Designing a minibinder for a ribonuclease P protein

The target is the ribonuclease P protein component from an Actinomycetes bacterium: MAPRQVGRVVARSTFAALRRPSGRAKNGPLQVVFSPLDDHQERAQVAFAVSKRCGGAVERNRIRRRLRSAVELISPPPRPGAYLVRTDPSVGQETFQDLIHCLDECFQKASASNKERTA

The starting design is a minibinder of 90 residues: DEEDDWDDIEFEIVSVTIPRPDGEVTAYDVKGRLRRSDGRYYVEFSAKSSDSSRTRFFTVEFEADAEDEEDAAVVIFRAVVEGFRELASA

The site centres on a sheet of the target that includes V33, A47, A82 and L84, with F15 on a nearby loop and several arginines around it. The binder begins with its helix laid against this surface, while its first and sixth strands make backbone hydrogen bonds to the target.

All structures and binding outcomes here come from computer prediction rather than measurement. Each trial edits the binder and is compared with the reference, the best design so far, which is initially the starting design. Edits are carried forward only when the variant becomes the reference.

Trial 1. How do V14K, F77L and E82Q fare together? Loop residue V14 bonds to the backbone of target V46 and rests on R68. In the helix, F77 packs against target Q45, A47, A82, Y83 and L84, while E82 grazes target S13.

Result: The variant ranks worse, and the model finds no reliable placement for it. Shrinking F77 or bringing a lysine near target R68 could be responsible, but the edits are not separated.

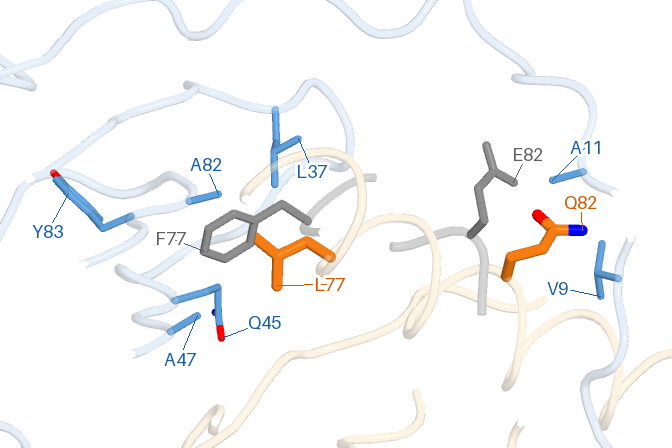
F77L and E82Q near target V9, A11, Q45, A47 and A82, with old side chains in gray, new ones in orange and the target in blue. Here and below, any dashes link polar atoms that lie close in one sampled model; the description keeps to bonds found in a majority of the models.

Trial 2. What does F77A do alone? It reduces the ring lying on target Q45, A47, A82, Y83 and L84 to a methyl group.

Result: The modelled interaction gets much weaker, with no dependable pose. The small target alanines probably leave a hollow that a phenyl ring fills and a methyl cannot.

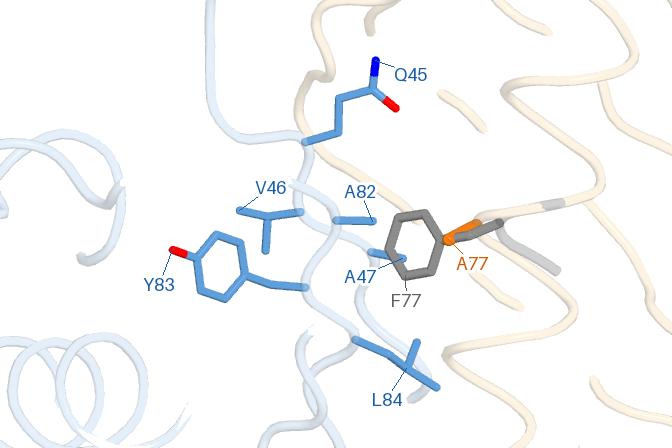
F77A, laid onto the earlier pose, with target Q45, A47, A82 and L84.

Trial 3. What follows from E69Y, in a loop where the glutamate lies against target R86 and forms a salt bridge with it?

Result: The ranking is about the same, and the reference stays. Tyrosine packs on target L84 and R86, and binder F57 gains a backbone bond to target G7. The new contacts may simply offset the lost charge pair.

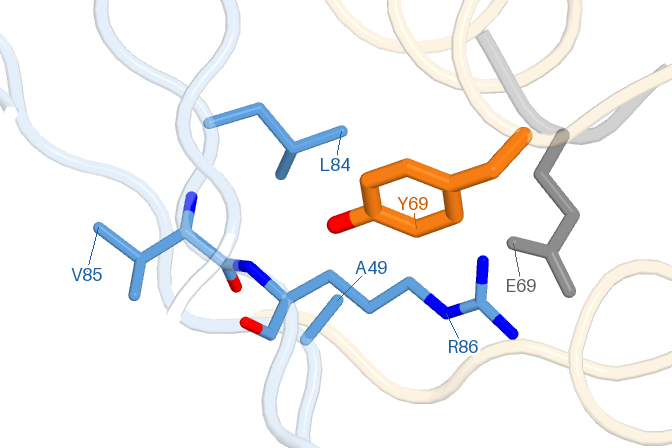
E69Y beside target L84 and R86.

Trial 4. What about I9L, F57L and F62W? In the first strand, I9 brushes target A49. In the sixth, F57 skims target Q5, V6 and G7, and F62 rests on target F15.

Result: The prediction is essentially level, so the edits are dropped. The binder shifts and L9 meets target S51, while L57 and W62 find no lasting partner. Binder V81 now touches target F15, perhaps making up for the lost ring contact.

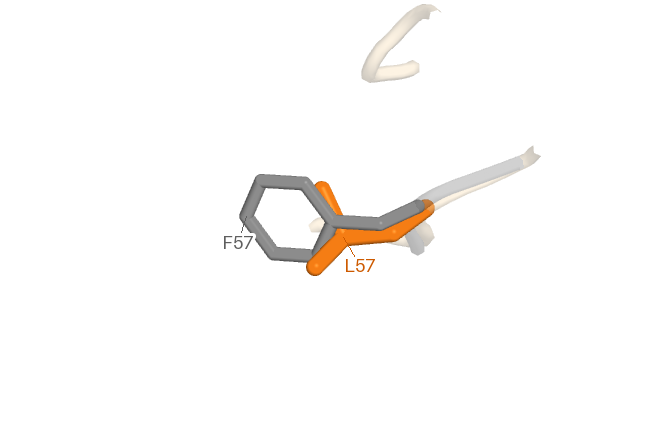
F57L, with the old binder laid onto the new pose and no target residue close enough to draw.

Trial 5. How does the helix respond to A73V, where the alanine touches target L84?

Result: The variant comes out far ahead in the prediction and becomes the reference. Valine reaches target V33, A82 and Y83 as well as L84. Its branched side chain likely fills hydrophobic space that alanine leaves open. Elsewhere, binder I9 gains contact with target R86, and F77 gives up target Y83.

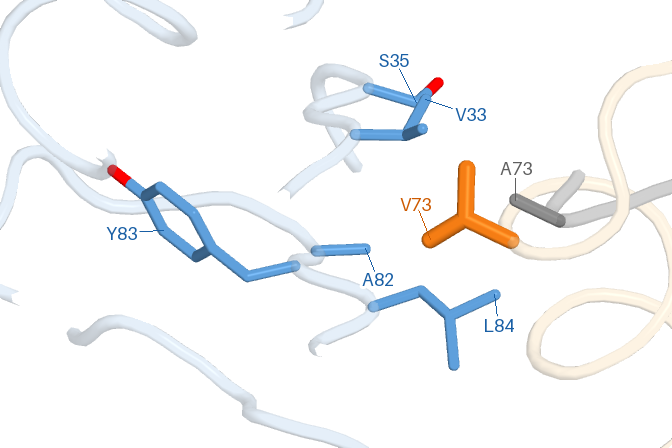
A73V among target V33, A82, Y83 and L84.

Trial 6. With V73 in place, what do S15N, R54T and F58I bring? Strand residue S15 lightly touches target Q45, loop residue R54 has no regular partner, and F58 in the sixth strand packs on target V9.

Result: Together they are expected to hurt. I58 keeps target V9, N15 grazes target R43, and T54 stays free. Binder D71 loses its contacts with target R24 and V33, which may matter, though no single edit can be blamed.

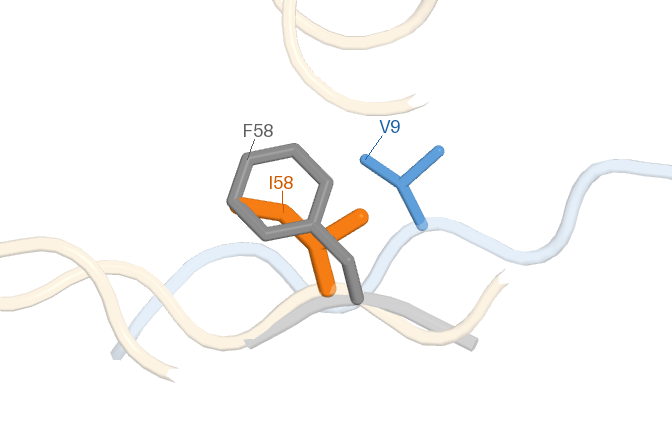
F58I next to target V9.

Trial 7. What happens with the strand edits F11I, Y41A and F62K? F11 just reaches target F48 and A49, Y41 lies on target F15, and F62 on target S13 and F15.

Result: This design ranks far worse and has no convincing pose. Removing both aromatic partners of target F15 is a plausible cause, although the edits might also disturb the binder's own fold.

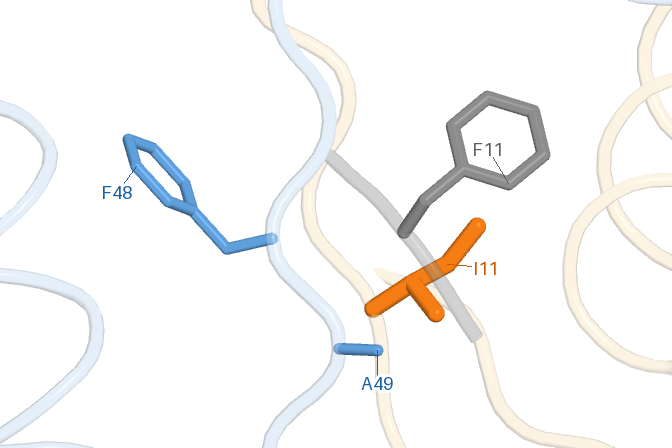
F11I near target F48 and A49.

Trial 8. What does F57L do by itself, now that the backbone of F57 bonds to target G7 and V9?

Result: It falls far behind in the prediction. The binder moves, and L57 only skims target Q5, V6 and G7. The strand pairing at this position is gone, as is the salt bridge from binder D71 to target R24. Leucine can make the same backbone bonds, so the effect is probably indirect. It also seems to depend on context, since the same edit was part of the level result in trial 4.

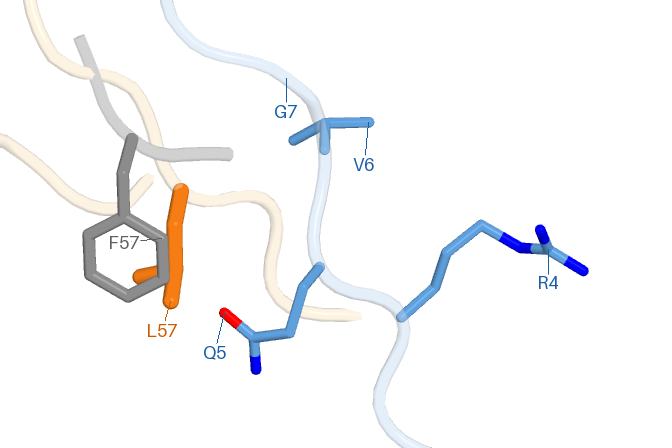
F57L alongside target Q5, V6 and G7.

Trial 9. Where do I9F, E61D and V75R lead? I9 rests on target R86, and helix residue V75 on target F15. E61, in the sixth strand, pairs with the backbone of target A11 and S13 and forms a salt bridge with R12.

Result: Predicted binding is much weaker, and no pose can be trusted. Arginine may be a poor substitute for valine against target F15, but any of the edits could contribute.

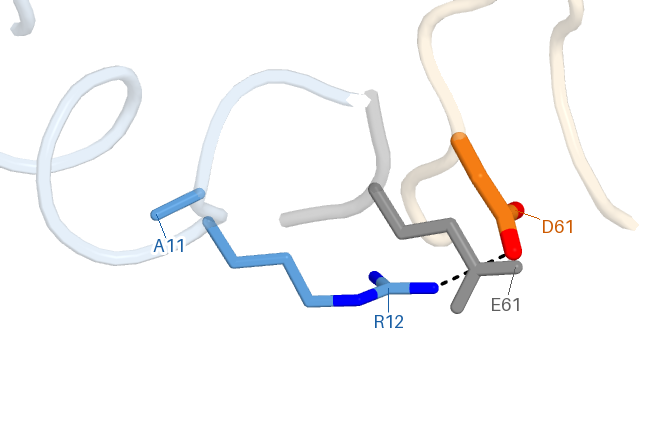
E61D with target A11 and R12.

Trial 10. What is the effect of E61D alone, shortening the acid that meets target R12 while its backbone holds A11 and S13?

Result: The variant ranks worse. Aspartate forms salt bridges with target R8 and R12 and keeps the bond to A11, but loses the one to S13. Binder L87 also leaves target V9. The added charge pair apparently does not repay the lost contacts.

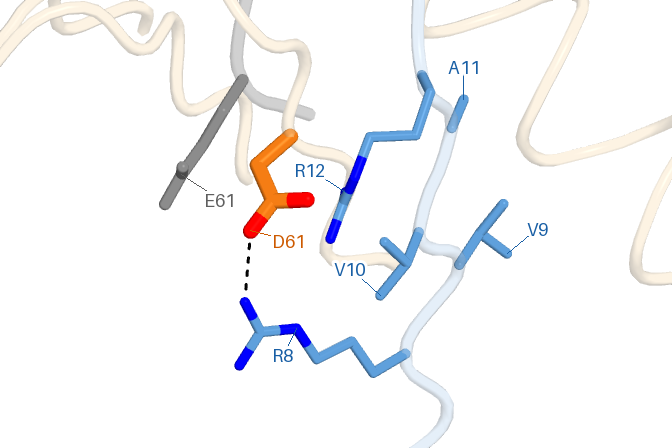
E61D near target R8, A11 and R12.

Trial 11. How do F57Y, D71S and V74R compare with the reference? F57 pairs with target G7 and V9. Loop residue D71 has a salt bridge to target R24 and touches V33, while helix residue V74 lightly meets target F15, L18 and S35.

Result: The modelled interaction gets weaker as the pose shifts. R74 packs on target F15 and hydrogen bonds to S35, Y57 merely brushes target V6, and S71 has no stable contact. Binder E70 takes over target R24 and V33, but T59 and E61 lose their backbone bonds to target A11, a possible source of the decline.

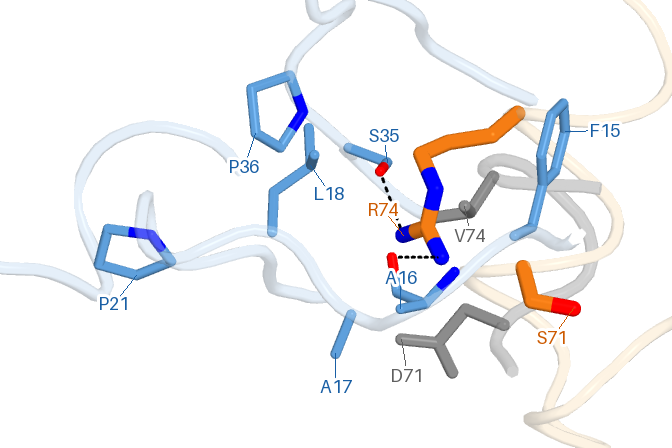
V74R and D71S around target F15, L18 and S35.

Trial 12. What comes of E82I, at a helix position that hardly reaches target A11 and S13?

Result: The edit is expected to hurt. Isoleucine makes the same faint contacts, so it gains no packing for the charge it removes. The salt bridge from binder E61 to target R12 disappears too, though the local contacts do not explain why.

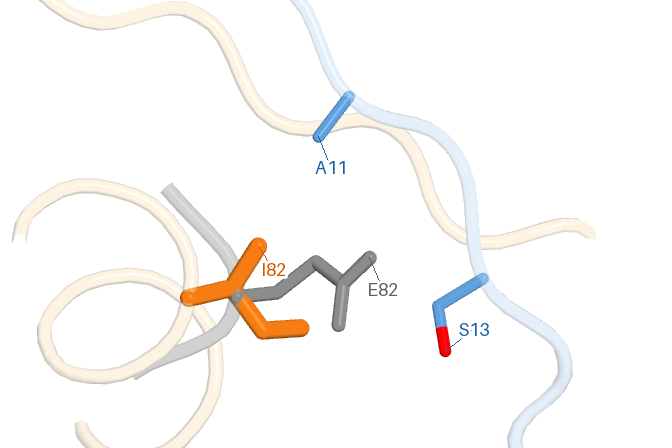
E82I facing target A11 and S13.

Trial 13. What does F77D do, putting an acid where the ring now meets target L37, Q45, A47 and A82?

Result: It comes out behind in the prediction. Aspartate retains only target L37. A short, charged side chain presumably cannot cover this largely nonpolar patch, and is costly to shield from water.

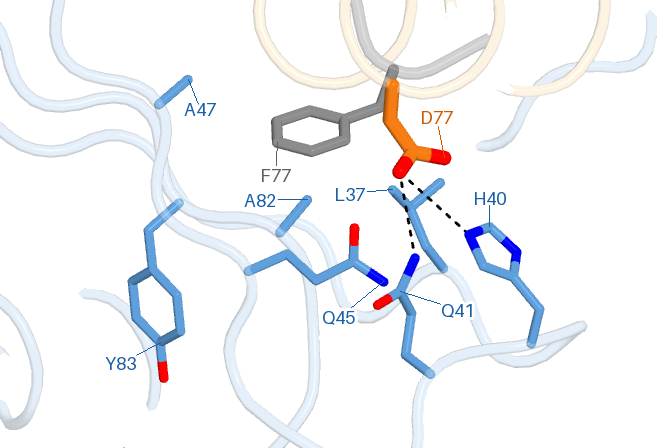
F77D with target L37, Q45, A47 and A82.

Trial 14. What do F57S, T59R and D68V do together? The backbone of F57 bonds to target G7 and V9, and that of T59 to target V9 and A11. Loop residue D68 has no consistent contact.

Result: The design ranks better and becomes the reference, with all three edits carried forward. The binder shifts, and its sixth strand largely lets go: S57 grazes target Q5, R59 has no settled partner, and E61 loses target A11 and R12. Meanwhile V68 packs on target R19, binder V74 on target F15, and binder F77 on target V46. Better seating of the helix may outweigh the lost strand pairing, but the credit belongs to the set.

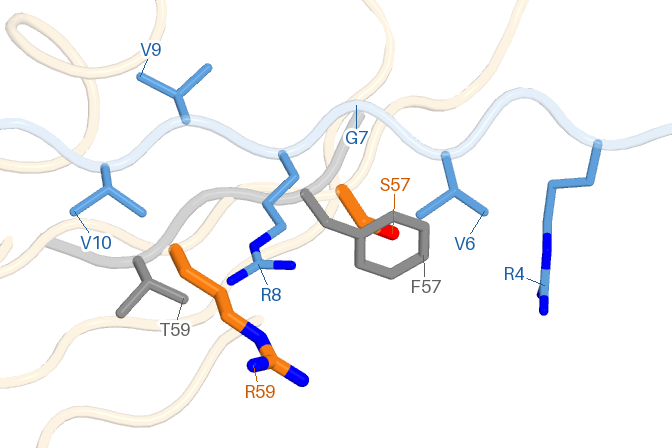
T59R and F57S near target V6, G7, R8 and V9.

Trial 15. From this reference, how do T17D, S46T and V74N fare? In the second strand, T17 has a backbone hydrogen bond with target Q45. S46, in the fifth, makes no steady contact, and V74 rests on target F15.

Result: The modelled interaction gets far weaker. D17 trades its bond for a salt bridge with target R43, N74 hydrogen bonds to target S35, and T46 remains unengaged. Binder F77 slips from target V46 toward L37. The new polar contacts may not replace what is lost, though the cause is unresolved.

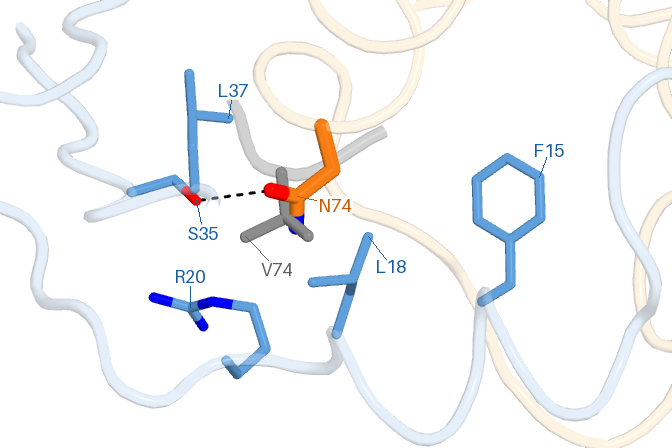
V74N between target F15 and S35.

Trial 16. What about V16D, at a second-strand position in faint contact with target Q45?

Result: It ranks worse, although aspartate packs on target Q45 and binder D4 gains a salt bridge to target R24. The contacts do not account for this. One possibility is that aspartate suits a strand less well than valine does.

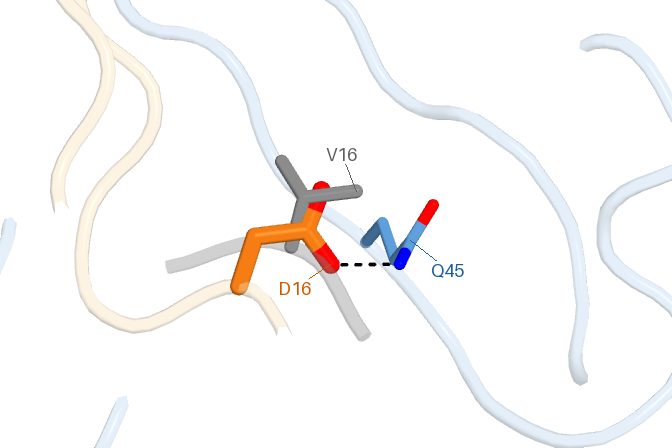
V16D beside target Q45.

Trial 17. How does the helix take A72P, V74N and V75I? A72 brushes target L84, while V74 and V75 both lie against target F15.

Result: The combination is expected to hurt. P72 still brushes target L84, N74 turns to target S35, and I75 has no lasting contact. Both positions thus leave target F15, a likely cost, and proline may also alter the start of the helix.

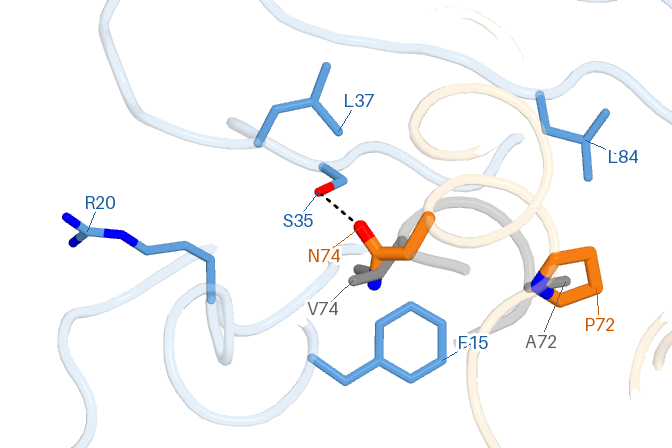
V74N and A72P with target F15, S35 and L84.

Trial 18. What does V74N do alone, replacing a valine that packs on target F15?

Result: The prediction barely changes, and the reference is kept. Asparagine hydrogen bonds to target S35, and binder D4 and T17 gain polar contacts with target R24 and R43, respectively. These seem a fair exchange for the packing. The losses in trials 15 and 17 therefore probably come from the accompanying edits, alone or combined with this one.

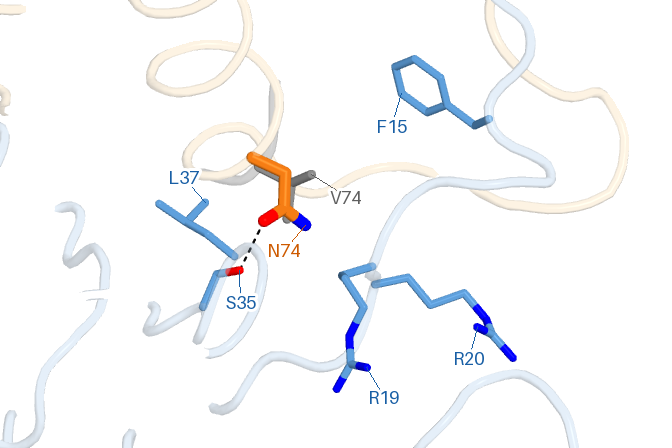
V74N near target F15, R19 and S35.

Trial 19. What follows from F62W, E69D and F77R? F62 lies on target F15, E69 now has no regular partner, and F77 covers target Q45, V46, A47 and A82.

Result: The variant ends up far behind in the prediction, in a shifted pose. Neither W62 nor D69 holds the target. R77 touches target L37, forms a salt bridge with D39 and hydrogen bonds to Q45, but abandons V46, A47 and A82. That vacancy is a likely cause, given the other F77 variants, though the edit is not isolated here.

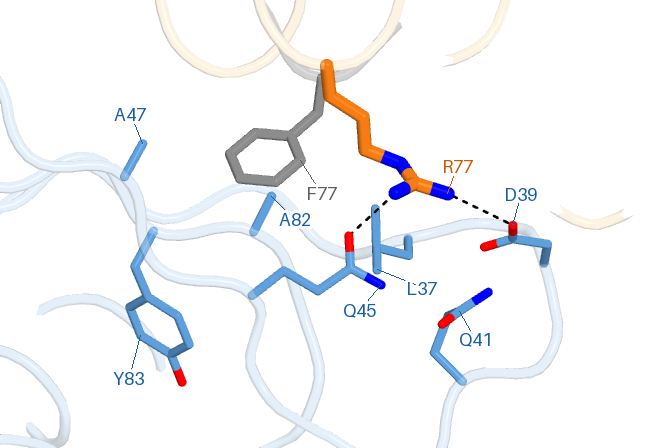
F77R among target L37, D39, Q45 and A47.

The best design overall is the one from trial 14, carrying F57S, T59R, D68V and A73V. It ranks far better than the start, and its interface is predicted with confidence: DEEDDWDDIEFEIVSVTIPRPDGEVTAYDVKGRLRRSDGRYYVEFSAKSSDSSRTRSFRVEFEADAEVEEDAVVVIFRAVVEGFRELASA

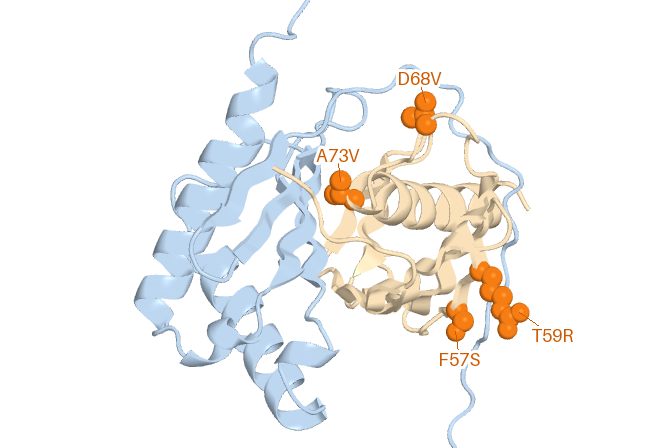
The final complex, with the target in pale blue, the binder in pale orange and the side chains that differ from the start as orange spheres.

What does this target want from a binder? The predictions favor close hydrophobic packing on its sheet. Binder position 73 does much better with valine than alanine against target V33, A82, Y83 and L84, and neighbouring I76 also covers L84. Position 77 favors phenylalanine over the patch around target A47 and A82. Every variant with a smaller or charged residue there ranks lower.

Target F15 is the other focus, surrounded by binder F62, E70, V74, V75 and R78. Position 74 tolerates an asparagine that bonds to target S35, but designs that give up several F15 contacts together fare poorly. Nearby, binder V68 rests on target R19.

Around this core, the favored design pairs the backbone of binder E12 with target F48 and sets acids against basic residues: binder E10, E12 and D71 meet target K52, R64 and R24, respectively. Strand pairing along target G7 to A11 can be given up in a pose that seats the helix well. The predictions argue against aspartate at binder positions 16 and 61 and isoleucine at 82, and against counting on a new salt bridge to replace lost packing or backbone bonds.